Interviewer: The target is a rubrerythrin diiron-binding domain-containing protein from unclassified Candidatus Cloacimonadota: MNNLSVNEVVEFALNIERNGKEFYEKALTRKDLSPQAKELLTKLRNEEIKHEAYFKTLGERQDLNEYMDPDGFSQTSSYLNSIVKAHIFNKPGAAVKLATEAKSMEEILKFAMQFEKDTLLYFHSLKEKTNNETAAKAVDAIIKEEIKHLEILGNYLDNL

The starting binder is a nanobody, numbered sequentially along its chain: QVQLVESGGGLVQPGGSLRLSCAASGSVSGIINVGWYRQAPGEQRESVASMNSFGGTNYADSVKGRFTISRDNAKNTVALQMNSLKPEDTAVYYCHARRRLNLLLSDYWGQGTQVTVSS

Here is the predicted structure of the unmutated complex.
């Protein structure tokens, strides 16, 4: 059975944001961070915490099926499964492992950019199947923040 | 790995009741959905009842009001209380669990238990 429930779809979003938080938290323990790198990673970690909290609250709703499109997610389950299985932090411990094993700030930035790209792919799919107007606006706002994260990371990488 | 073992099947008269139980063992952390499916001879396996990680339940229309899914997290068991049984409920009943490790999903099945509703 490949079908995803609405609850499972929202749980993926929650765990994606939790993984991002864990990645930035571990990256912040590095001894080789400039003050500017520390400020950047702190900002990104804090925004992932905010996004994690939103998806946790959304996933706990008893009326979640009214907020999302259960039939739409069931029909796209194979696609959704494929993109989460390809997500850079898909495996247990992957975020912490990659942050620990990174040899430089350049590698940290490249892993972070891949996380943002994989995450945007998933969130666009989530937004398309979000029926409630308030929830759709919230998911859209999160997408715009993740796009900004990618821009900021790219600019930092270009000026190493 | 998760191992699932069903019990409680058997022969019962129409109108009677049975309680199925499913014990989960092994790597049981991360189970996000549990449920019961059934398959009669010559038919496709169909969902009967399920419970998600938030406690929400879903039932097949043919069993609503008669069947109740419940779980005991301390014992890692899930049960299906089946009341007002009909001959149409005759099938092999399978326990199902879905486990999530971060973003990876795995599905596990028991070997099945026979339920026969017959006079």
């Amino acid at each position: 059975m490949n079908n995803l429930s609405v609850n499972e779809v929202v749980e993926f979003a929650l765990n994606i944001e939790r993984n991002g938080k864990e990645f930035y938290e571990k990256a912040l323990t590095r001894k080789d961070l400039s003050p500017q790198a520390k400020e950047l990673l702190t900002k990104l970690r804090n925004e992932e915490i905010k996004h994690e909290a939103y998806f946790k609250t959304l996933g706990e709703r008893q009326d979640l099926n009214e907020y999302m499109d259960p039939d739409g997610f069931s029909q796209t389950s194979s696609y959704l499964n494929s993109i989460v299985k390809a997500h850079i932090f898909n495996k247990p411990g992957a975020a912490v492992k990659l942050a620990t094993e990174a040899k430089s700030m350049e590698e940290i930035l490249k892993f972070a950019m891949q996380f943002e790209k994989d995450t945007l792919l998933y969130f666009h799919s989530l937004k398309e199947k979000t029926n409630n107007e308030t929830a759709a606006k919230a998911v859209d706002a999160i997408i715009k923040e993740e796009i900004k994260h990618l821009e900021i990371l790219g600019n930092y990488l270009d000026n190493l | 790995q998760v191992q699932l073992v069903e019990s409680g099947g058997g022969l019962v008269q129409p109108g009677g009741s049975l309680r199925l139980s499913c014990a989960a063992s092994g790597s049981v952390s991360g189970i996000i959905n549990v449920g019961w499916y059934r398959q009669a001879p010559g038919e496709q396996r169909e969902s009967v009842a399920s419970m998600n990680s938030f406690g929400g339940t879903n039932y097949a229309d043919s069993v609503k009001g008669r069947f109740t899914i419940s779980r005991d997290n301390a014992k890692n068991t899930v049960a299906l209380q089946m009341n007002s049984l009909k001959p149409e409920d005759t099938a092999v009943y399978y326990c199902h669990a879905r486990r999530r490790l971060n973003l990876l999903l795995s599905d596990y099945w028991g070997q099945g238990t026979q339920v026969t509703v017959s006079s």

How does it sit?

Designer: All structures and binding effects here come from computation, not measurement. In the binder's CDR3, Arg98 and Arg100 form salt bridges with target Glu8 and Glu11. Binder Asn102 hydrogen-bonds to target Asn19 and the backbone of Phe89 and Lys91, while Leu103 nestles among target Phe12, Asn15, Ile16, Val84, His87 and Asn90. In CDR2, Phe54 rests on target Gly59 and Glu60. This design is our reference until a candidate beats it.

Interviewer: Does the CDR1 mutation Asn33Glu make it a worse binder?

Designer: Yes, it is predicted to bind worse. Asn33 only grazes target Glu8. Glutamate puts a negative charge beside that acid, and repulsion probably outweighs a new hydrogen bond from binder Asn102 to the target's Asn90 backbone.

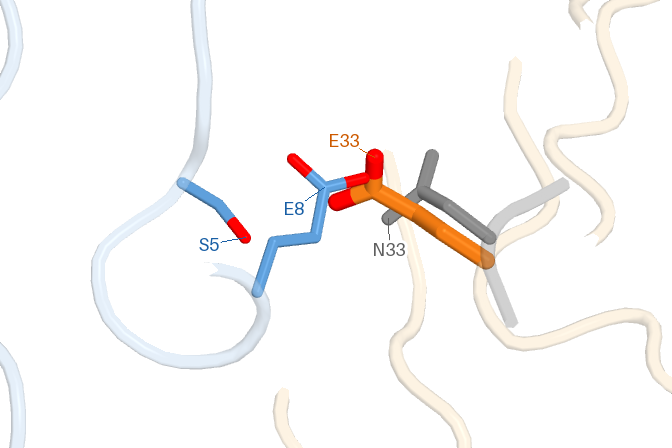
Asn33Glu near target Ser5 and Glu8, with the old side chain gray, the new one orange and target residues blue. Here and below, any dashes link polar atoms that lie close in one sampled model; some don't hold up in repeat predictions, and the text doesn't count them.

Interviewer: Does Asn102Gln retain, exceed or fall short of the reference's binding?

Designer: It falls short in the prediction. Glutamine still bonds to target Asn19, but loses the hydrogen bonds to the Phe89 and Lys91 backbone and the packing on Asn90. The longer amide seems to fit this target loop poorly.

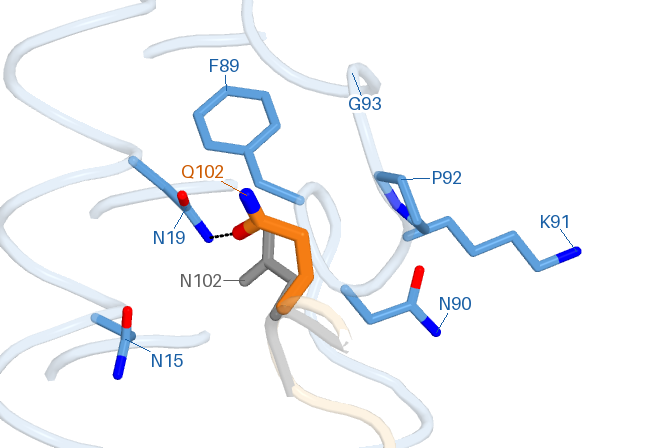
Asn102Gln with target Asn15, Asn19 and the stretch from Phe89 to Gly93.

Interviewer: Would Arg98Pro raise or lower binding?

Designer: Lower it sharply, the prediction says. Arg98 pairs with target Glu8 and hydrogen-bonds to the backbone of Met1 and Asn3. Proline can do neither, and it constrains the binder's backbone. No reliable bound arrangement emerges, so its contacts are unknown.

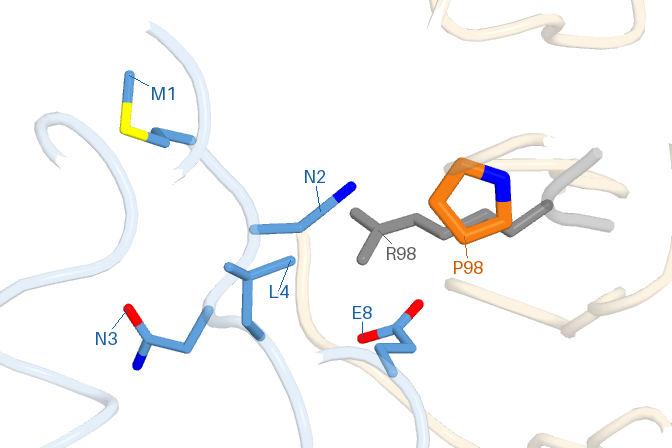
Arg98Pro with target Met1 to Leu4 and Glu8.

Interviewer: After Arg98Asn, does the binder attach better?

Designer: No, it is expected to attach far less well, and again its placement is uncertain. Asparagine can hydrogen-bond but is short and neutral. That suggests the loss of arginine's reach and charge matters, beyond any strain from proline.

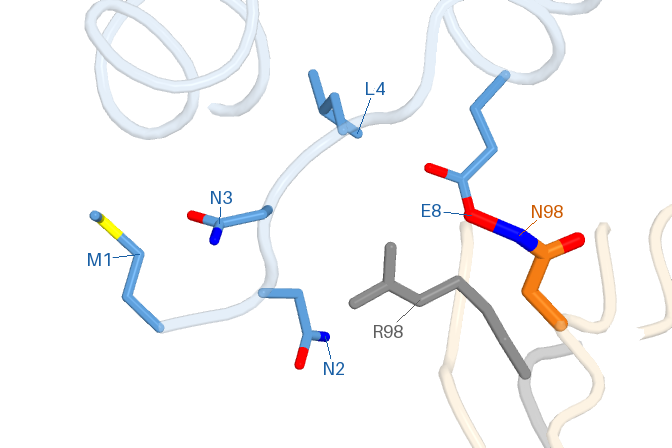
Arg98Asn with target Met1 to Leu4 and Glu8.

Interviewer: Will Leu105Phe, in CDR3, let it engage more strongly?

Designer: No, less strongly in the model. Leucine lies against target Phe12. The ring keeps that contact and adds Leu4 and Glu8, but binder Ile32 loses its contact with Glu8. The extra bulk may disturb the neighboring fit.

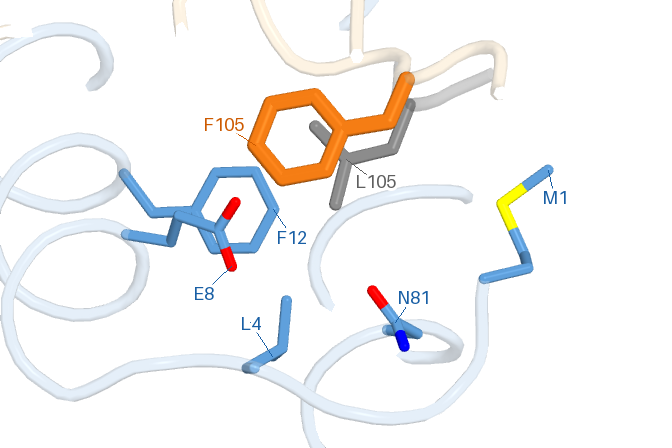
Leu105Phe with target Met1, Leu4, Glu8, Phe12 and Asn81.

Interviewer: Is Ser53Arg, in CDR2, predicted to bind more strongly?

Designer: Yes, it appears to. Serine hardly reaches target Glu11, whereas arginine lies along it and forms a salt bridge, the likely source of the gain. Binder Ile32 also meets Glu11, binder Asn58 hydrogen-bonds to target Asn65, and binder Asn52 trades its hydrogen bond with target Asn7 for packing. This candidate becomes the reference.

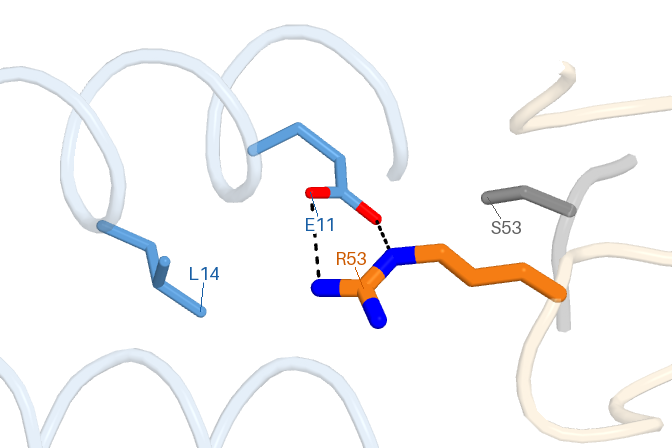
Ser53Arg with target Glu11 and Leu14.

Interviewer: Is the binder worse after Arg99Glu in CDR3?

Designer: Yes, its predicted binding is much worse. Neither side chain makes a lasting target contact, though binder Ile32 loses target Glu8 and Leu101 loses target Pro92. Direct contacts don't explain so large a drop. Reversing the charge might alter the loop or weaken attraction to the target's acidic patch.

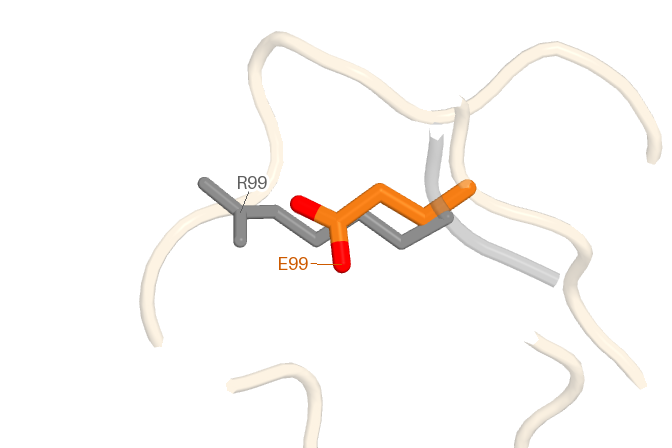
Arg99Glu, with no target residue close enough to be drawn.

Interviewer: Does Leu104Ile retain, exceed or fall short of the reference's binding?

Designer: It roughly retains it, as modelled. Leucine skims target Asn90 and Pro92, while isoleucine leans on Lys91. Binder Ile32 loses target Glu8, and Asn58 loses its bond to target Asn65. This CDR3 position seems to tolerate either shape, and the reference keeps leucine.

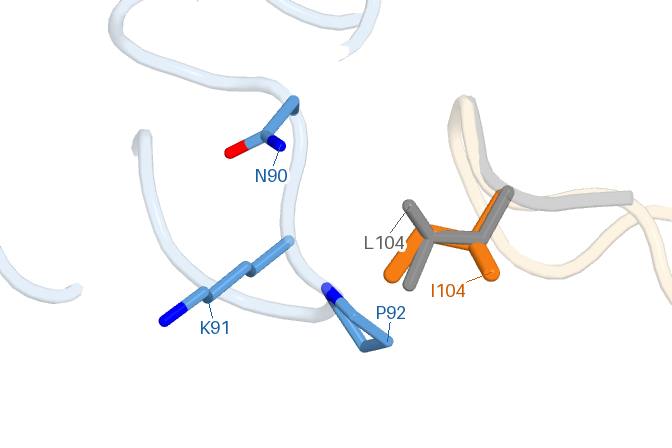
Leu104Ile with target Asn90, Lys91 and Pro92.

Interviewer: Would Arg53Ala raise or lower binding?

Designer: Lower it, by the prediction. Alanine's methyl group scarcely meets target Glu11, so the salt bridge goes. So do the contacts that binder Ile32, Asn52 and Asn58 gained when arginine arrived.

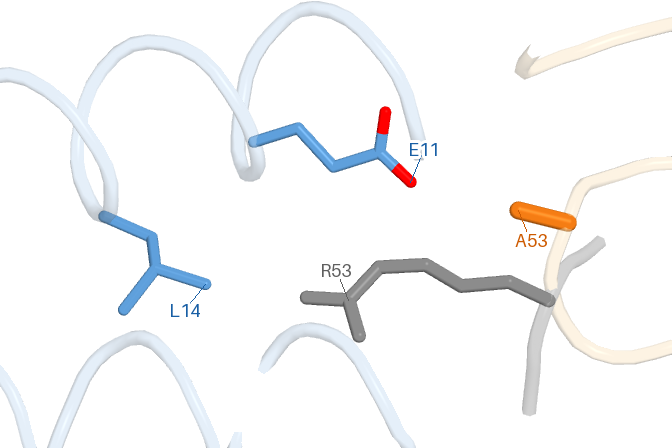
Arg53Ala with target Glu11 and Leu14.

Interviewer: Does it attach better with Arg53Ile?

Designer: No, it is computed to attach less well. Isoleucine offers hydrophobic bulk but only brushes target Glu11, and binder Phe54 loses target Gly59. Binder Arg100 regains the Glu11 salt bridge it had in the starting design, which apparently doesn't compensate.

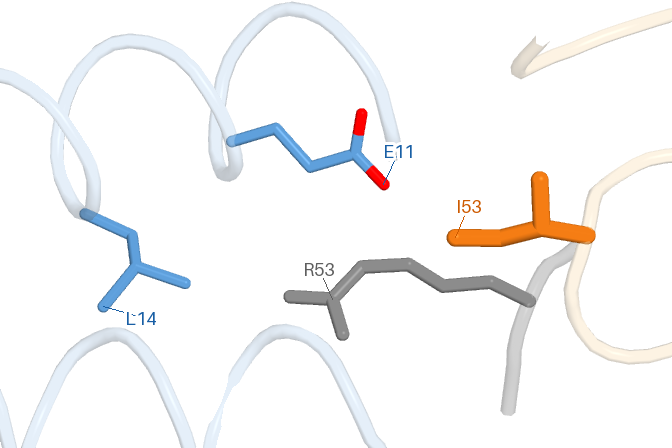
Arg53Ile with target Glu11 and Leu14.

Interviewer: Will Arg53Tyr let it engage more strongly?

Designer: No, far less strongly in the prediction. Despite its length and hydroxyl group, tyrosine makes little contact with target Glu11. Binder Arg100 again takes up the salt bridge, but Ile32, Asn52 and Asn58 all lose contacts. Size seems no substitute for charge.

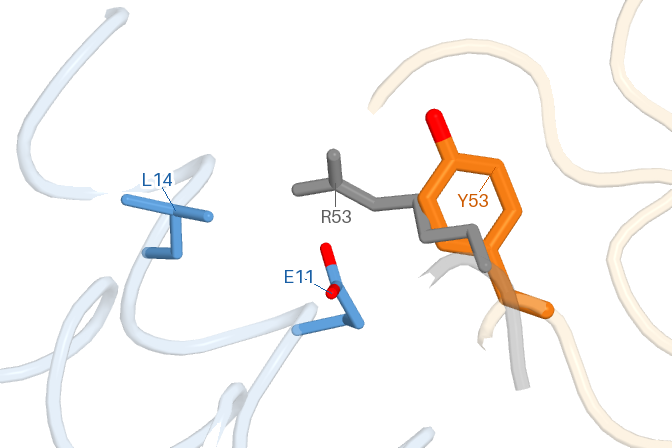
Arg53Tyr with target Glu11 and Leu14.

Interviewer: Is Arg98Lys predicted to bind more strongly?

Designer: No, it appears to bind more weakly. Lysine keeps the packing and salt bridge with target Glu8 and the hydrogen bond to the Asn3 backbone, so the contacts don't explain the loss. Arginine's broad, flat guanidinium group may hold those partners in better geometry.

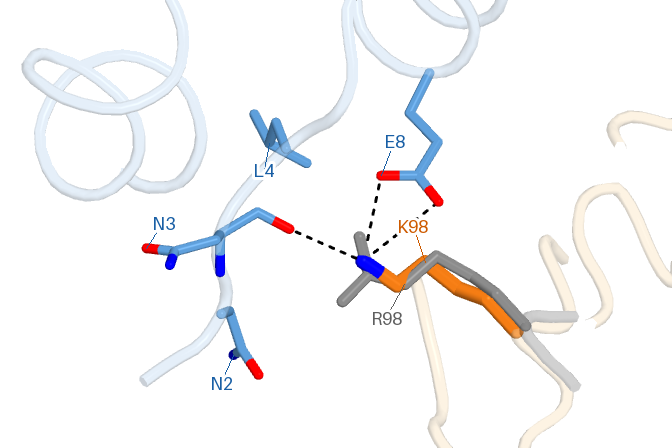
Arg98Lys with target Asn2, Asn3, Leu4 and Glu8.

Interviewer: Is it a worse binder after Leu105Ile?

Designer: Yes, the model has it binding worse. Isoleucine still touches target Phe12, but binder Ile32 and Arg53 stop packing against target Glu11, even as Arg100 and Leu104 gain contacts. With phenylalanine also losing ground here, the site seems sensitive to shape as well as hydrophobicity.

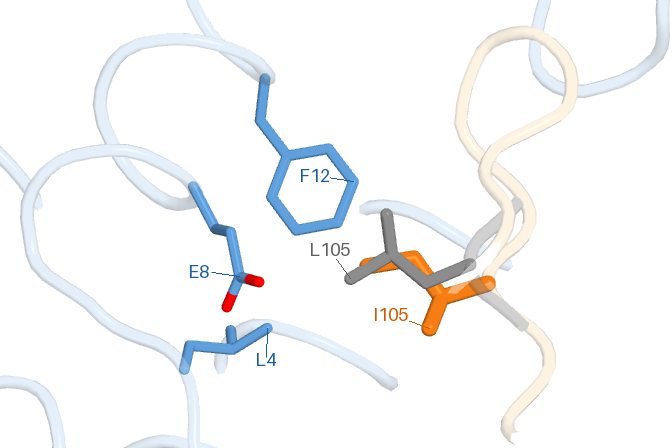
Leu105Ile with target Leu4, Glu8 and Phe12.

Interviewer: Does Arg53Phe retain, exceed or fall short of the reference's binding?

Designer: It is predicted to fall far short. The salt bridge with target Glu11 disappears and the ring finds no stable partner. Binder Arg100 also stops packing on target Asn15. Both aromatics fare worse than alanine or isoleucine, suggesting that a rigid ring adds a penalty beyond the lost charge.

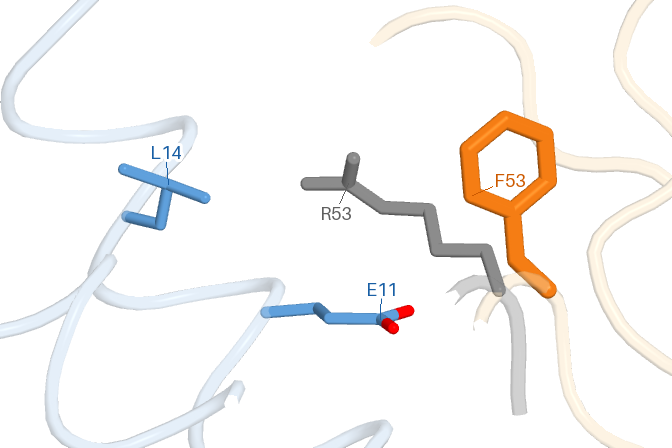
Arg53Phe with target Glu11 and Leu14.

Interviewer: Would Arg100Leu raise or lower binding?

Designer: Raise it, according to the prediction. In the reference, Arg100 hydrogen-bonds to target Asn15 but lies near the like-charged Arg18, while binder Arg53 supplies the Glu11 salt bridge. Leucine packs against target Glu11 and Phe12, plausibly replacing repulsion with a snug nonpolar fit. Binder Asn33 gains a hydrogen bond to target Glu8, and the Asn102 backbone gains one to target Asn15, though Leu101 loses target Pro92. This candidate becomes the reference.

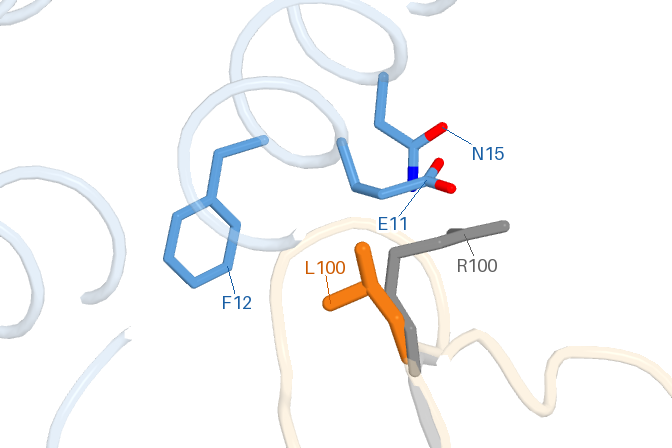
Arg100Leu with target Glu11, Phe12 and Asn15.

Interviewer: Which design comes out best overall?

Designer: Ser53Arg/Arg100Leu, which has a confidently modelled interface and is predicted to bind far better than the starting design: QVQLVESGGGLVQPGGSLRLSCAASGSVSGIINVGWYRQAPGEQRESVASMNRFGGTNYADSVKGRFTISRDNAKNTVALQMNSLKPEDTAVYYCHARRLLNLLLSDYWGQGTQVTVSS

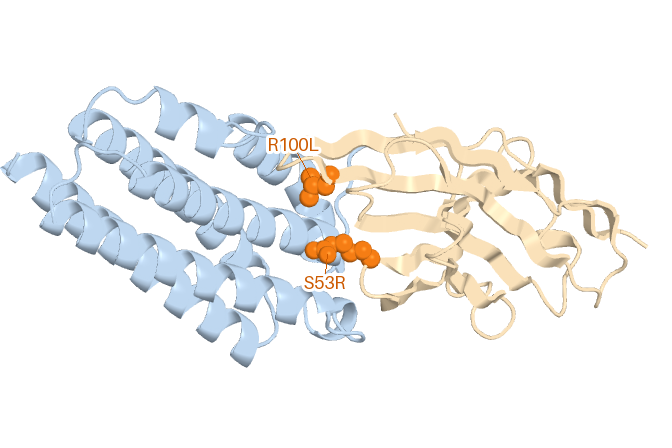
The final complex, with the target pale blue, the binder pale orange and the side chains at 53 and 100 as orange spheres.

Interviewer: What does this target want from a binder?

Designer: The predictions favor long, positive side chains facing its helical glutamates: binder Arg98 for target Glu8, and binder Arg53 for Glu11. With Arg53 present, they prefer leucine to arginine at binder position 100, against target Phe12. They also favor Leu105 beside Phe12 and the short amide of Asn102 against the target's Phe89 to Pro92 loop. Binder Leu103 and Phe54 provide packing, though neither is varied here, and position 104 accepts leucine or isoleucine.

They disfavor glutamate at binder positions 33 and 99, uncharged residues at 53, especially aromatics, and proline or asparagine at 98. Even conservative swaps, such as lysine at 98, glutamine at 102 or isoleucine at 105, weaken predicted binding.